# Antibody Fv substitutions against a lysozyme inhibitor

Lysozyme inhibitor target: MKKTALALALFTLPVYANTHVYECEMSVAEVKNDEICNVVKANYGAMIVDSGEQFYVVRDDRVLSSPYLTRRNGKLSGVGEDKFVYDKSGDVYGVHAKNASYLFDDCKEVG

Starting Fv, numbered sequentially along each chain: VH: QVQLVQSGAEVVKPGASVKVSCKASGYNFRFSTIHWVRQAPGQGLEWIGSIIPLYRTANYAQKFQGRATLTVDTSISTAYMELSRLRSDDTAVYYCTREPYLQPGRMDVWGKGTTVTVSS VL: DIVMTQTPLSLSVTPGQPASISCKSSQSLVDSKGDNMLSWYLQKPGQSPQSLIYKASNRQSGVPDRFSGSGSGTDFTLKISRVEAEDVGVYYCGQNFEFPLTFGSGTKVEIK

Predicted complex (target, then binder):
Amino acid sequence: MKKTALALALFTLPVYANTHVYECEMSVAEVKNDEICNVVKANYGAMIVDSGEQFYVVRDDRVLSSPYLTRRNGKLSGVGEDKFVYDKSGDVYGVHAKNASYLFDDCKEVG
Amino acid sequence: QVQLVQSGAEVVKPGASVKVSCKASGYNFRFSTIHWVRQAPGQGLEWIGSIIPLYRTANYAQKFQGRATLTVDTSISTAYMELSRLRSDDTAVYYCTREPYLQPGRMDVWGKGTTVTVSS
Amino acid sequence: DIVMTQTPLSLSVTPGQPASISCKSSQSLVDSKGDNMLSWYLQKPGQSPQSLIYKASNRQSGVPDRFSGSGSGTDFTLKISRVEAEDVGVYYCGQNFEFPLTFGSGTKVEIK
């Protein structure tokens, strides 16, 4: 389990009054011609730290930070400096790279 | 190979409800937005709303807010549009169309349409 | 709501000759990525709409190269370099920029 890595990552992340921490399952989707096709559930998930207007993915001693998200057409999204698209709606989070999409769902809030 | 197959024609009375289905195949259903668009006889296209199966979140044109309900059943790759309190001016062909999630602005596949006739 | 104004409302074209359809939006359709969120559709007689062009200038797969889209911001054009019999129908523009999605009133294209 990655509990030690989570503790270190949370220590370095901004925490606001409305911040929520989730433990989510992760799926990896193959992207071809801007179409999501082959989806495989990962052996283990990730922690999501959600501050409302941003979220952070914590996995394998790494932290991936979304840009400041904006709401448009019923969805929160943004394009990061890495050119990845970050989005969320409800309890589902997405990080979309050129050749792969990373999806985080089945999230459970942790204390 | 991407297909959207819609349910058959409906004849209904004013005040009733109708539920139209749109079964998708040939792609991963969770990762496209389904839009619903109608066309009254001799008229143009009118957007009703959309639903993103991944999030199950729906958005509606103001005209249909409170009357239209968009849902999905991901286990059978099917989207539904229910329209309540039907009036004669709801007589139209109702289309579903998909917008790939990673290609926003691209409604690339359309269903054949479902004719709904509201007749007293 | 974004108003989409299409001209002309109808167009009669000699086979093999070009056709051009204008679509103007009441506000810019350029999104945060710089894409022009404007689509063109053809509805052939008795059929559902089919997509021709997305993001102003990108042809859908399977659409012949005689169809081209151009324009930006609020002014867009669909061109058919040589109209063929199978091109008959009603052409719609539609914006994919913001909800509610809205469409032009259509341009009926006939040959002869």
């Amino acid at each position: 389990m990655k509990k030690t890595a989570l503790a270190l990552a949370l220590f370095t992340l901004p925490v606001y009054a409305n911040t929520h921490v989730y433990e989510c399952e992760m799926s990896v989707a193959e992207v071809k011609n801007d179409e999501i096709c082959n989806v495989v559930k990962a052996n283990y998930g990730a922690m999501i730290v959600d501050s409302g207007e941003q979220f952070y993915v914590v996995r394998d001693d790494r932290v991936l930070s979304s840009p400041y998200l904006t709401r448009r057409n019923g969805k929160l999204s943004g394009v990061g400096e890495d050119k990845f698209v970050y989005d969320k709606s409800g309890d589902v989070y997405g990080v979309h790279a050129k050749n792969a999409s990373y999806l985080f769902d089945d999230c459970k809030e942790v204390g | 190979q991407v297909q959207l197959v819609q349910s058959g024609a409906e004849v209904v009375k004013p005040g009733a409800s109708v539920k139209v289905s749109c079964k998708a195949s040939g792609y991963n259903f969770r990762f496209s937005t389904i839009h619903w668009v109608r066309q009254a006889p001799g008229q143009g296209l009118e957007w009703i709303g959309s639903i993103i199966p991944l999030y199950r979140t729906a958005n509606y044109a103001q005209k249909f807010q409170g009357r239209a309900t968009l849902t999905v059943d991901t286990s059978i790759s099917t989207a539904y549009m229910e329209l309540s309190r039907l009036r004669s001016d709801d007589t139209a062909v109702y289309y579903c169309t998909r917008e790939p999630y990673l290609q926003p602005g691209r409604m690339d596949v359309w269903g054949k349409g479902t004719t709904v006739t509201v007749s007293s | 709501d974004i108003v989409m104004t299409q001209t002309p409302l109808s167009l009669s074209v000699t086979p093999g000759q070009p056709a051009s359809i204008s679509c103007k939006s009441s506000q810019s359709l350029v999104d945060s990525k710089g894409d022009n969120m404007l689509s063109w559709y053809l509805q052939k007689p008795g059929q559902s709409p089919q997509s021709l062009i997305y993001k102003a200038s990108n042809r859908q797969s399977g659409v012949p190269d005689r169809f081209s889209g151009s324009g930006s911001g609020t002014d867009f054009t669909l061109k058919i370099s040589r109209v063929e019999a199978e091109d008959v129908g009603v052409y719609y523009c539609g914006q994919n920029f913001e909800f509610p999605l809205t469409f032009g009133s259509g341009t009926k294209v006939e040959i002869k």

All structures and binding effects described here are computed, and none has been measured.

## The CDR-H2 and CDR-H3 contacts

Round 1 changes heavy-chain tyrosine 55 to glutamine, leucine 102 to tyrosine and glutamine 103 to alanine. Tyr55 hydrogen-bonds to target Asp87 and lies against Lys88, Ser89 and Val92, Leu102 touches target Val31 and Ile36, and Gln103 hydrogen-bonds to target Asp34. The set is predicted to impair binding. Tyr102 reaches further, to target His96 and Ser101, but Gln55 retains only Ser89 and Ala103 cannot bond to Asp34. These losses may outweigh the gain.

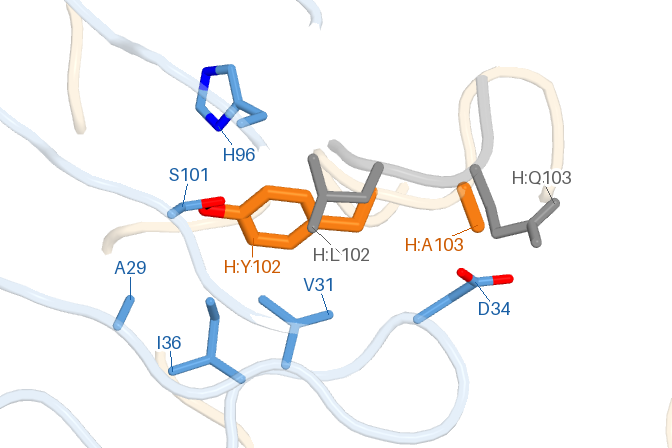
Heavy-chain leucine 102 to tyrosine and glutamine 103 to alanine near target Val31, Asp34, Ile36, His96 and Ser101, with old side chains gray, new ones orange and target residues blue. Throughout, dashed lines are the polar contacts of just the one model drawn; the description keeps to bonds found in a majority of the models.

Round 2 changes heavy-chain asparagine 59 to isoleucine and light-chain glutamate 98 to aspartate. The former grazes target Asn73 and Gly74, the latter target Arg72 and Asn73. Predicted affinity falls sharply. No reliable bound arrangement emerges, and such faint original contacts do not explain why.

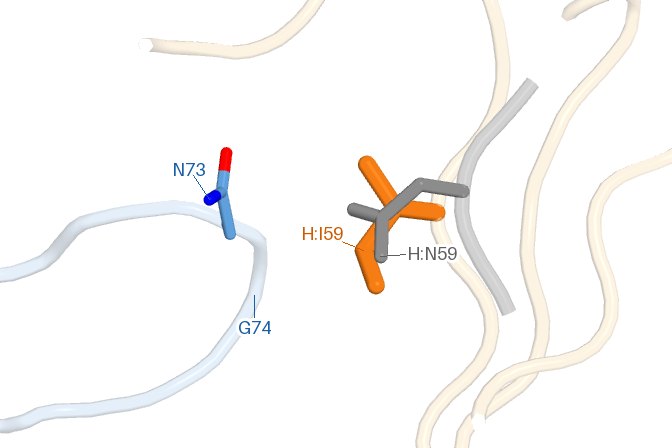
Heavy-chain asparagine 59 to isoleucine beside target Asn73 and Gly74.

Round 3 changes heavy-chain tyrosine 101 to histidine. The tyrosine hydrogen-bonds to target Lys75 and Asp87 and rests against His96. The calculation favors this substitution, which enters the parent sequence. His101 keeps the Asp87 bond and touches target Ile36 and Lys75. Heavy-chain Asn28 gains a bond to the target Cys37 backbone, while heavy-chain Gln103 trades its Asp34 bond for one to the target Asn33 backbone. The smaller ring may let the neighboring loops settle more comfortably.

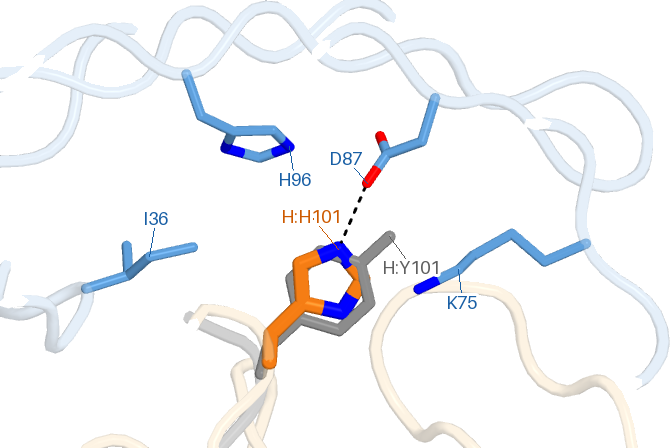
Heavy-chain tyrosine 101 to histidine among target Ile36, Lys75, Asp87 and His96.

Round 4 changes heavy-chain tyrosine 55 to phenylalanine, light-chain lysine 33 to glutamine and light-chain phenylalanine 99 to tyrosine. Tyr55 bonds to target Asp87 amid Lys75, Ser89 and Val92, Lys33 brushes target Val79, and Phe99 makes a backbone hydrogen bond with target Asn73. The combination is expected to enhance affinity, and all three are kept. Phe55 lies across target Lys75, Asp87, Lys88, Ser89 and Val92, Gln33 settles against Val79, and Tyr99 preserves the Asn73 bond. Heavy-chain Thr57 also bonds to target Ser89. The tyrosine hydroxyl at 55 appears dispensable, although no single substitution can be credited.

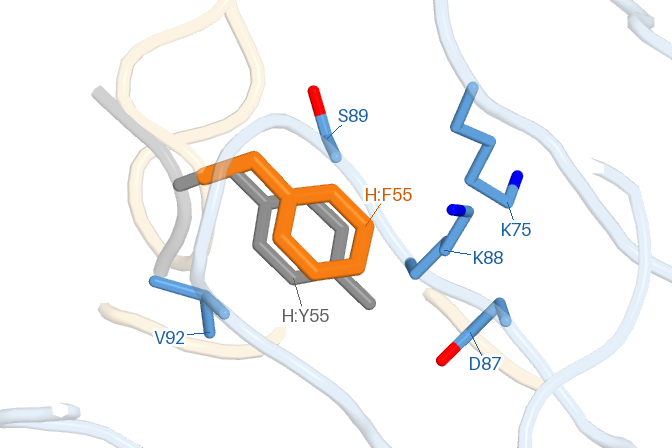
Heavy-chain tyrosine 55 to phenylalanine against target Lys75, Asp87, Lys88, Ser89 and Val92.

## Around target Ile36

Round 5 changes heavy-chain phenylalanine 31 to tryptophan, in CDR-H1, where the ring sits on target Ile36 and Leu103. The calculation strongly disfavors it. Trp31 additionally reaches target His96 and Ser101, but the bonds to the target Cys37 and Asn33 backbones disappear, and heavy-chain Asp108 approaches the like-charged target Glu35. The bulkier ring probably displaces its neighbors.

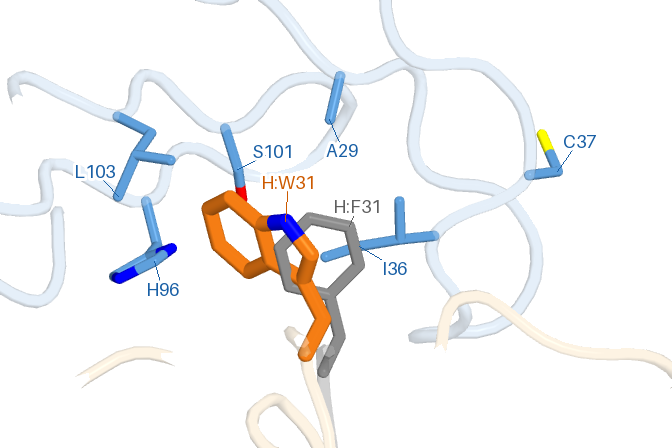
Heavy-chain phenylalanine 31 to tryptophan near target Ile36, His96, Ser101 and Leu103.

Round 6 changes heavy-chain histidine 101 to leucine, replacing a residue that touches target Ile36 and Lys75 and bonds to Asp87. Predicted affinity is essentially unchanged, and the parent sequence keeps histidine. Leu101 only skims Lys75, which suggests that modest size matters more here than the hydrogen bond.

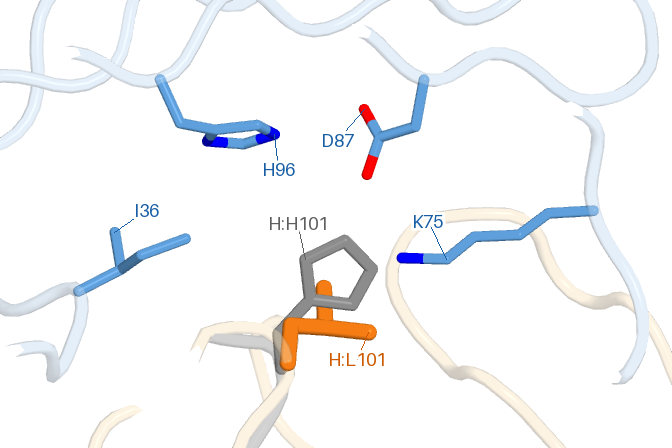
Heavy-chain histidine 101 to leucine among target Ile36, Lys75, Asp87 and His96.

## The interface rim and the target Val92 patch

Round 7 changes heavy-chain arginine 106 to lysine and light-chain methionine 37 to leucine, neither of which contacts the target consistently. The pair is predicted to improve binding and is carried forward. The new residues also lack lasting contact, but light-chain Phe97 recovers a backbone bond with target Asn73. An indirect effect on loop position is plausible.

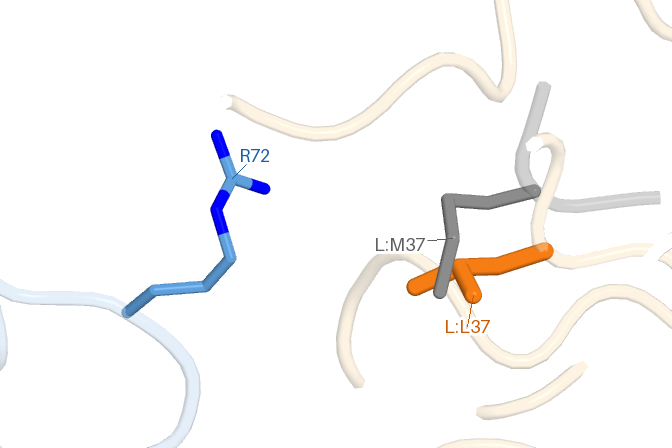
Light-chain methionine 37 to leucine, with target Arg72.

Round 8 changes heavy-chain phenylalanine 55 to tryptophan, on the target patch formed by Lys75, Asp87, Lys88, Ser89 and Val92. Predicted affinity falls. Trp55 misses Lys88, and adjacent heavy-chain Leu54 leaves target Leu103, so the larger ring seems to fit less well.

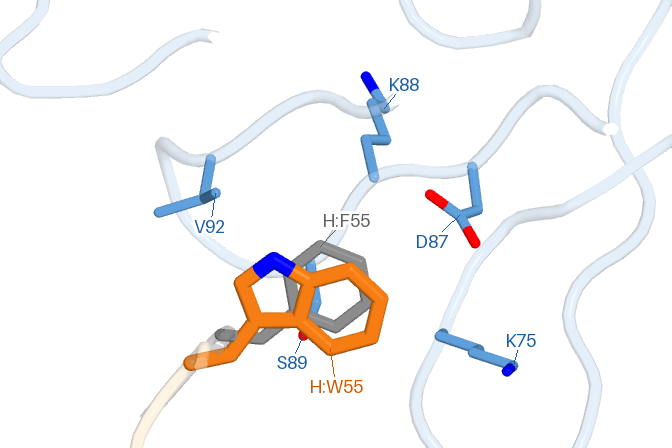
Heavy-chain phenylalanine 55 to tryptophan against target Lys75, Asp87, Lys88, Ser89 and Val92.

Round 9 changes heavy-chain phenylalanine 31 to tyrosine and phenylalanine 55 to isoleucine. Phe31 covers target Ala29, Ile36 and Leu103, and Phe55 spans the Val92 patch. Together they are expected to reduce affinity greatly. Tyr31 exchanges target Ala29 for Val39, Ile55 holds only target Ser89 and Val92, and the salt bridge from heavy-chain Arg30 to target Asp105 breaks. A branched side chain probably cannot cover the patch as a flat ring does, though the added hydroxyl at 31 may also contribute.

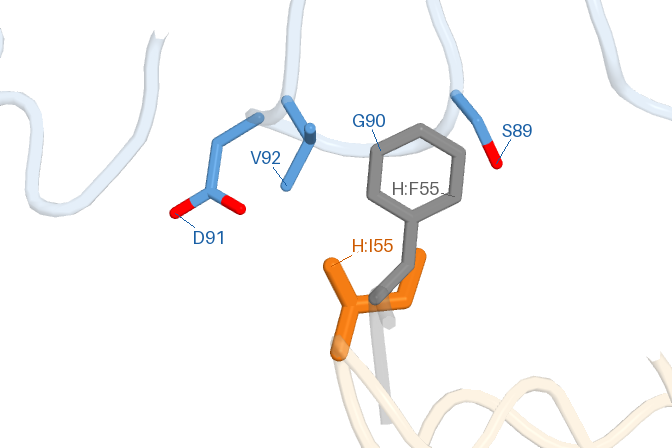
Heavy-chain phenylalanine 55 to isoleucine near target Ser89 and Val92, with the old binder laid onto the new pose.

Round 10 changes heavy-chain proline 53 to isoleucine and light-chain serine 32 to glycine, both without a persistent target contact. Predicted affinity rises, and both join the parent sequence. Neither new residue engages the target, but heavy-chain Thr57 now meets target Gly74 and heavy-chain Pro100 meets target Glu35, while heavy-chain Leu54 releases target Leu103. Removing a proline and adding a glycine each free the backbone, which may let the loops adjust.

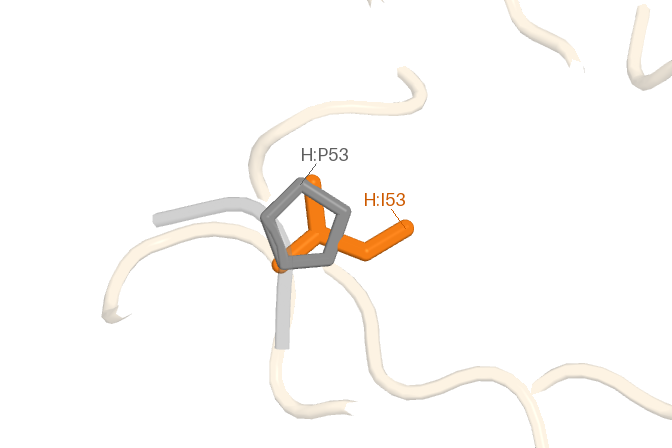
Heavy-chain proline 53 to isoleucine, with no target residue close enough to draw.

## The target loops at Asn33 and Asn73

Round 11 changes heavy-chain glutamine 103 to phenylalanine. The glutamine bonds to the target Asn33 backbone and leans on Asp34. This substitution is disfavored by the calculation. Phe103 still touches Asp34, and light-chain Tyr54 gains a bond to that residue, but the bonds to the target Asn33 and Cys37 backbones are lost. This polar loop seems better served by an amide than by a nonpolar ring.

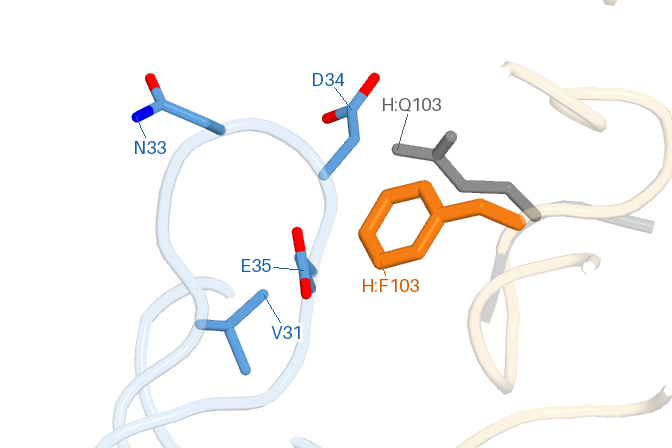
Heavy-chain glutamine 103 to phenylalanine beside target Asn33, Asp34 and Glu35.

Round 12 changes heavy-chain threonine 57 to tryptophan, light-chain aspartate 31 to asparagine and light-chain tyrosine 99 to aspartate. Thr57 touches target Gly74 and bonds to Ser89, Asp31 lightly contacts target Arg72, and Tyr99 rests on target Asn73 with a backbone bond. The set is predicted to impair binding severely. The complex cannot be modelled with confidence, so crowding at 57 and loss of the ring at 99 remain only possible causes.

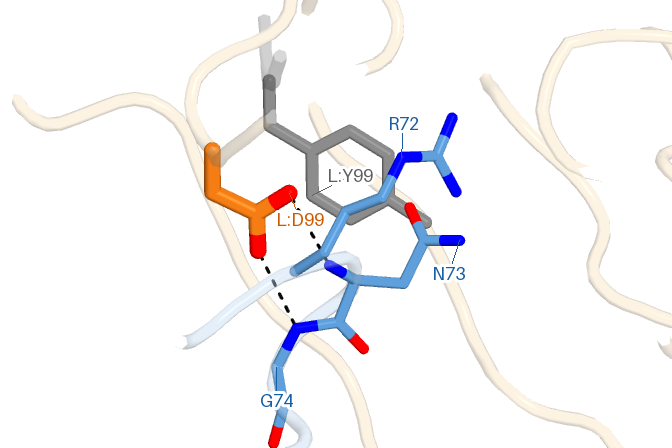
Light-chain tyrosine 99 to aspartate beside target Arg72, Asn73 and Gly74.

Round 13 changes light-chain phenylalanine 97 to glutamate and tyrosine 99 to lysine. These CDR-L3 residues lie against target Arg72 and Asn73, respectively, and make backbone bonds with that loop. A large drop in predicted affinity follows. Glu97 forms a salt bridge with Arg72, but both residues lose their backbone bonds with Asn73. An exposed ion pair probably does not make up for those bonds and the aromatic packing.

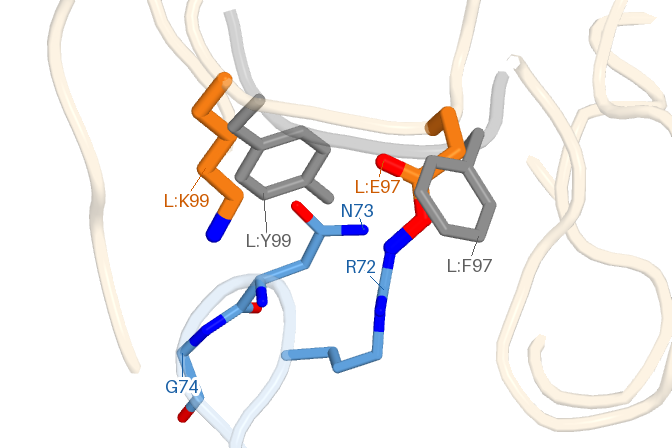
Light-chain phenylalanine 97 to glutamate and tyrosine 99 to lysine along target Arg72, Asn73 and Gly74.

## Either side of target Lys75

Round 14 changes heavy-chain histidine 101 to phenylalanine, where the histidine touches target Ile36 and bonds to Asp87. The substitution is expected to reduce affinity. Phe101 presses against Ile36, Asp87 and target His96 without a hydrogen bond. Because leucine is tolerated without that bond and tyrosine is disfavored with it, ring size is the likelier problem.

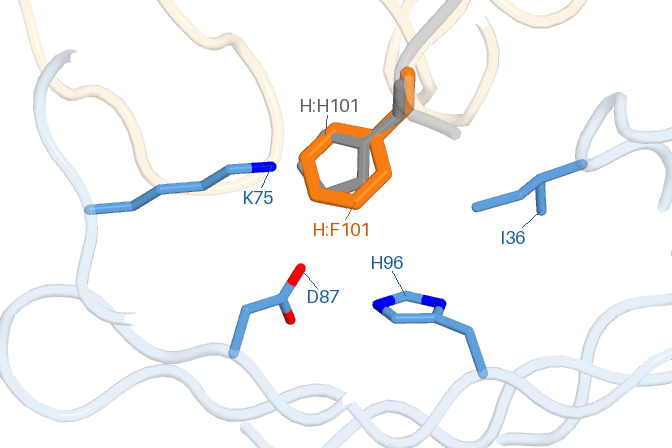
Heavy-chain histidine 101 to phenylalanine among target Ile36, Lys75, Asp87 and His96.

Round 15 changes heavy-chain isoleucine 52 to phenylalanine, at a position that just reaches target Asn73, Gly74 and Lys75. The calculation disfavors it. Phe52 sits against Asn73 and Lys75, but heavy-chain Thr57 and Pro100 lose target Gly74 and Glu35, suggesting that the ring pushes nearby contacts apart.

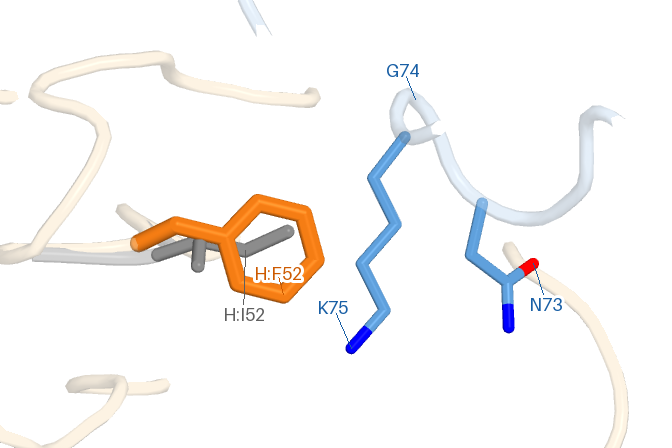
Heavy-chain isoleucine 52 to phenylalanine beside target Asn73, Gly74 and Lys75.

## The whole interface

The best design combines the substitutions from rounds 3, 4, 7 and 10. It is strongly favored over the starting Fv by the calculation, and its interface is modelled with confidence.

Final Fv: VH: QVQLVQSGAEVVKPGASVKVSCKASGYNFRFSTIHWVRQAPGQGLEWIGSIIILFRTANYAQKFQGRATLTVDTSISTAYMELSRLRSDDTAVYYCTREPHLQPGKMDVWGKGTTVTVSS VL: DIVMTQTPLSLSVTPGQPASISCKSSQSLVDGQGDNLLSWYLQKPGQSPQSLIYKASNRQSGVPDRFSGSGSGTDFTLKISRVEAEDVGVYYCGQNFEYPLTFGSGTKVEIK

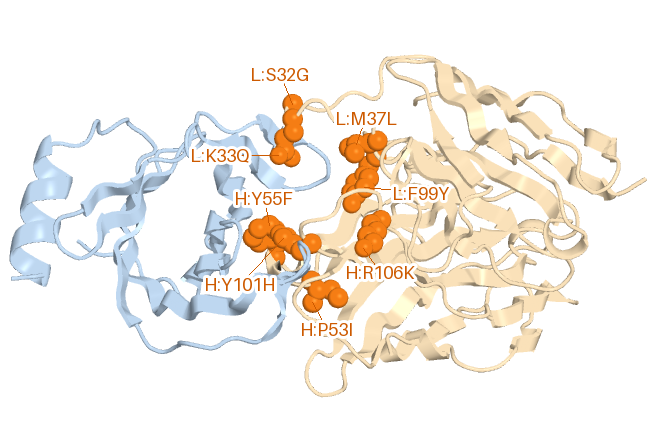
The final complex, with the target pale blue, the binder pale orange and side chains that differ from the start as orange spheres.

The predictions favor phenylalanine at heavy-chain 31, over target Ile36 and Leu103, and at heavy-chain 55, over the Val92 patch. Heavy-chain 101 suits a compact residue such as histidine or leucine, and heavy-chain 103 a hydrogen-bonding side chain facing the target Asn33 backbone. Aromatic residues at light-chain 97 and 99 are preferred along target Arg72 and Asn73, although they are varied only in combinations.

The modelled interface also retains heavy-chain Leu102 on target Val31 and Ile36, hydrogen bonds from heavy-chain Asn28 and Thr57 to target Cys37 and Ser89, and salt bridges from heavy-chain Arg30 and Arg98 to target Asp105 and Glu35. The predictions argue against tryptophan at heavy-chain 31 or 55, phenylalanine at heavy-chain 52, 101 or 103, and charged replacements for the CDR-L3 rings. Added bulk often makes new contacts at the expense of existing ones, whereas some substitutions outside direct contact are favored.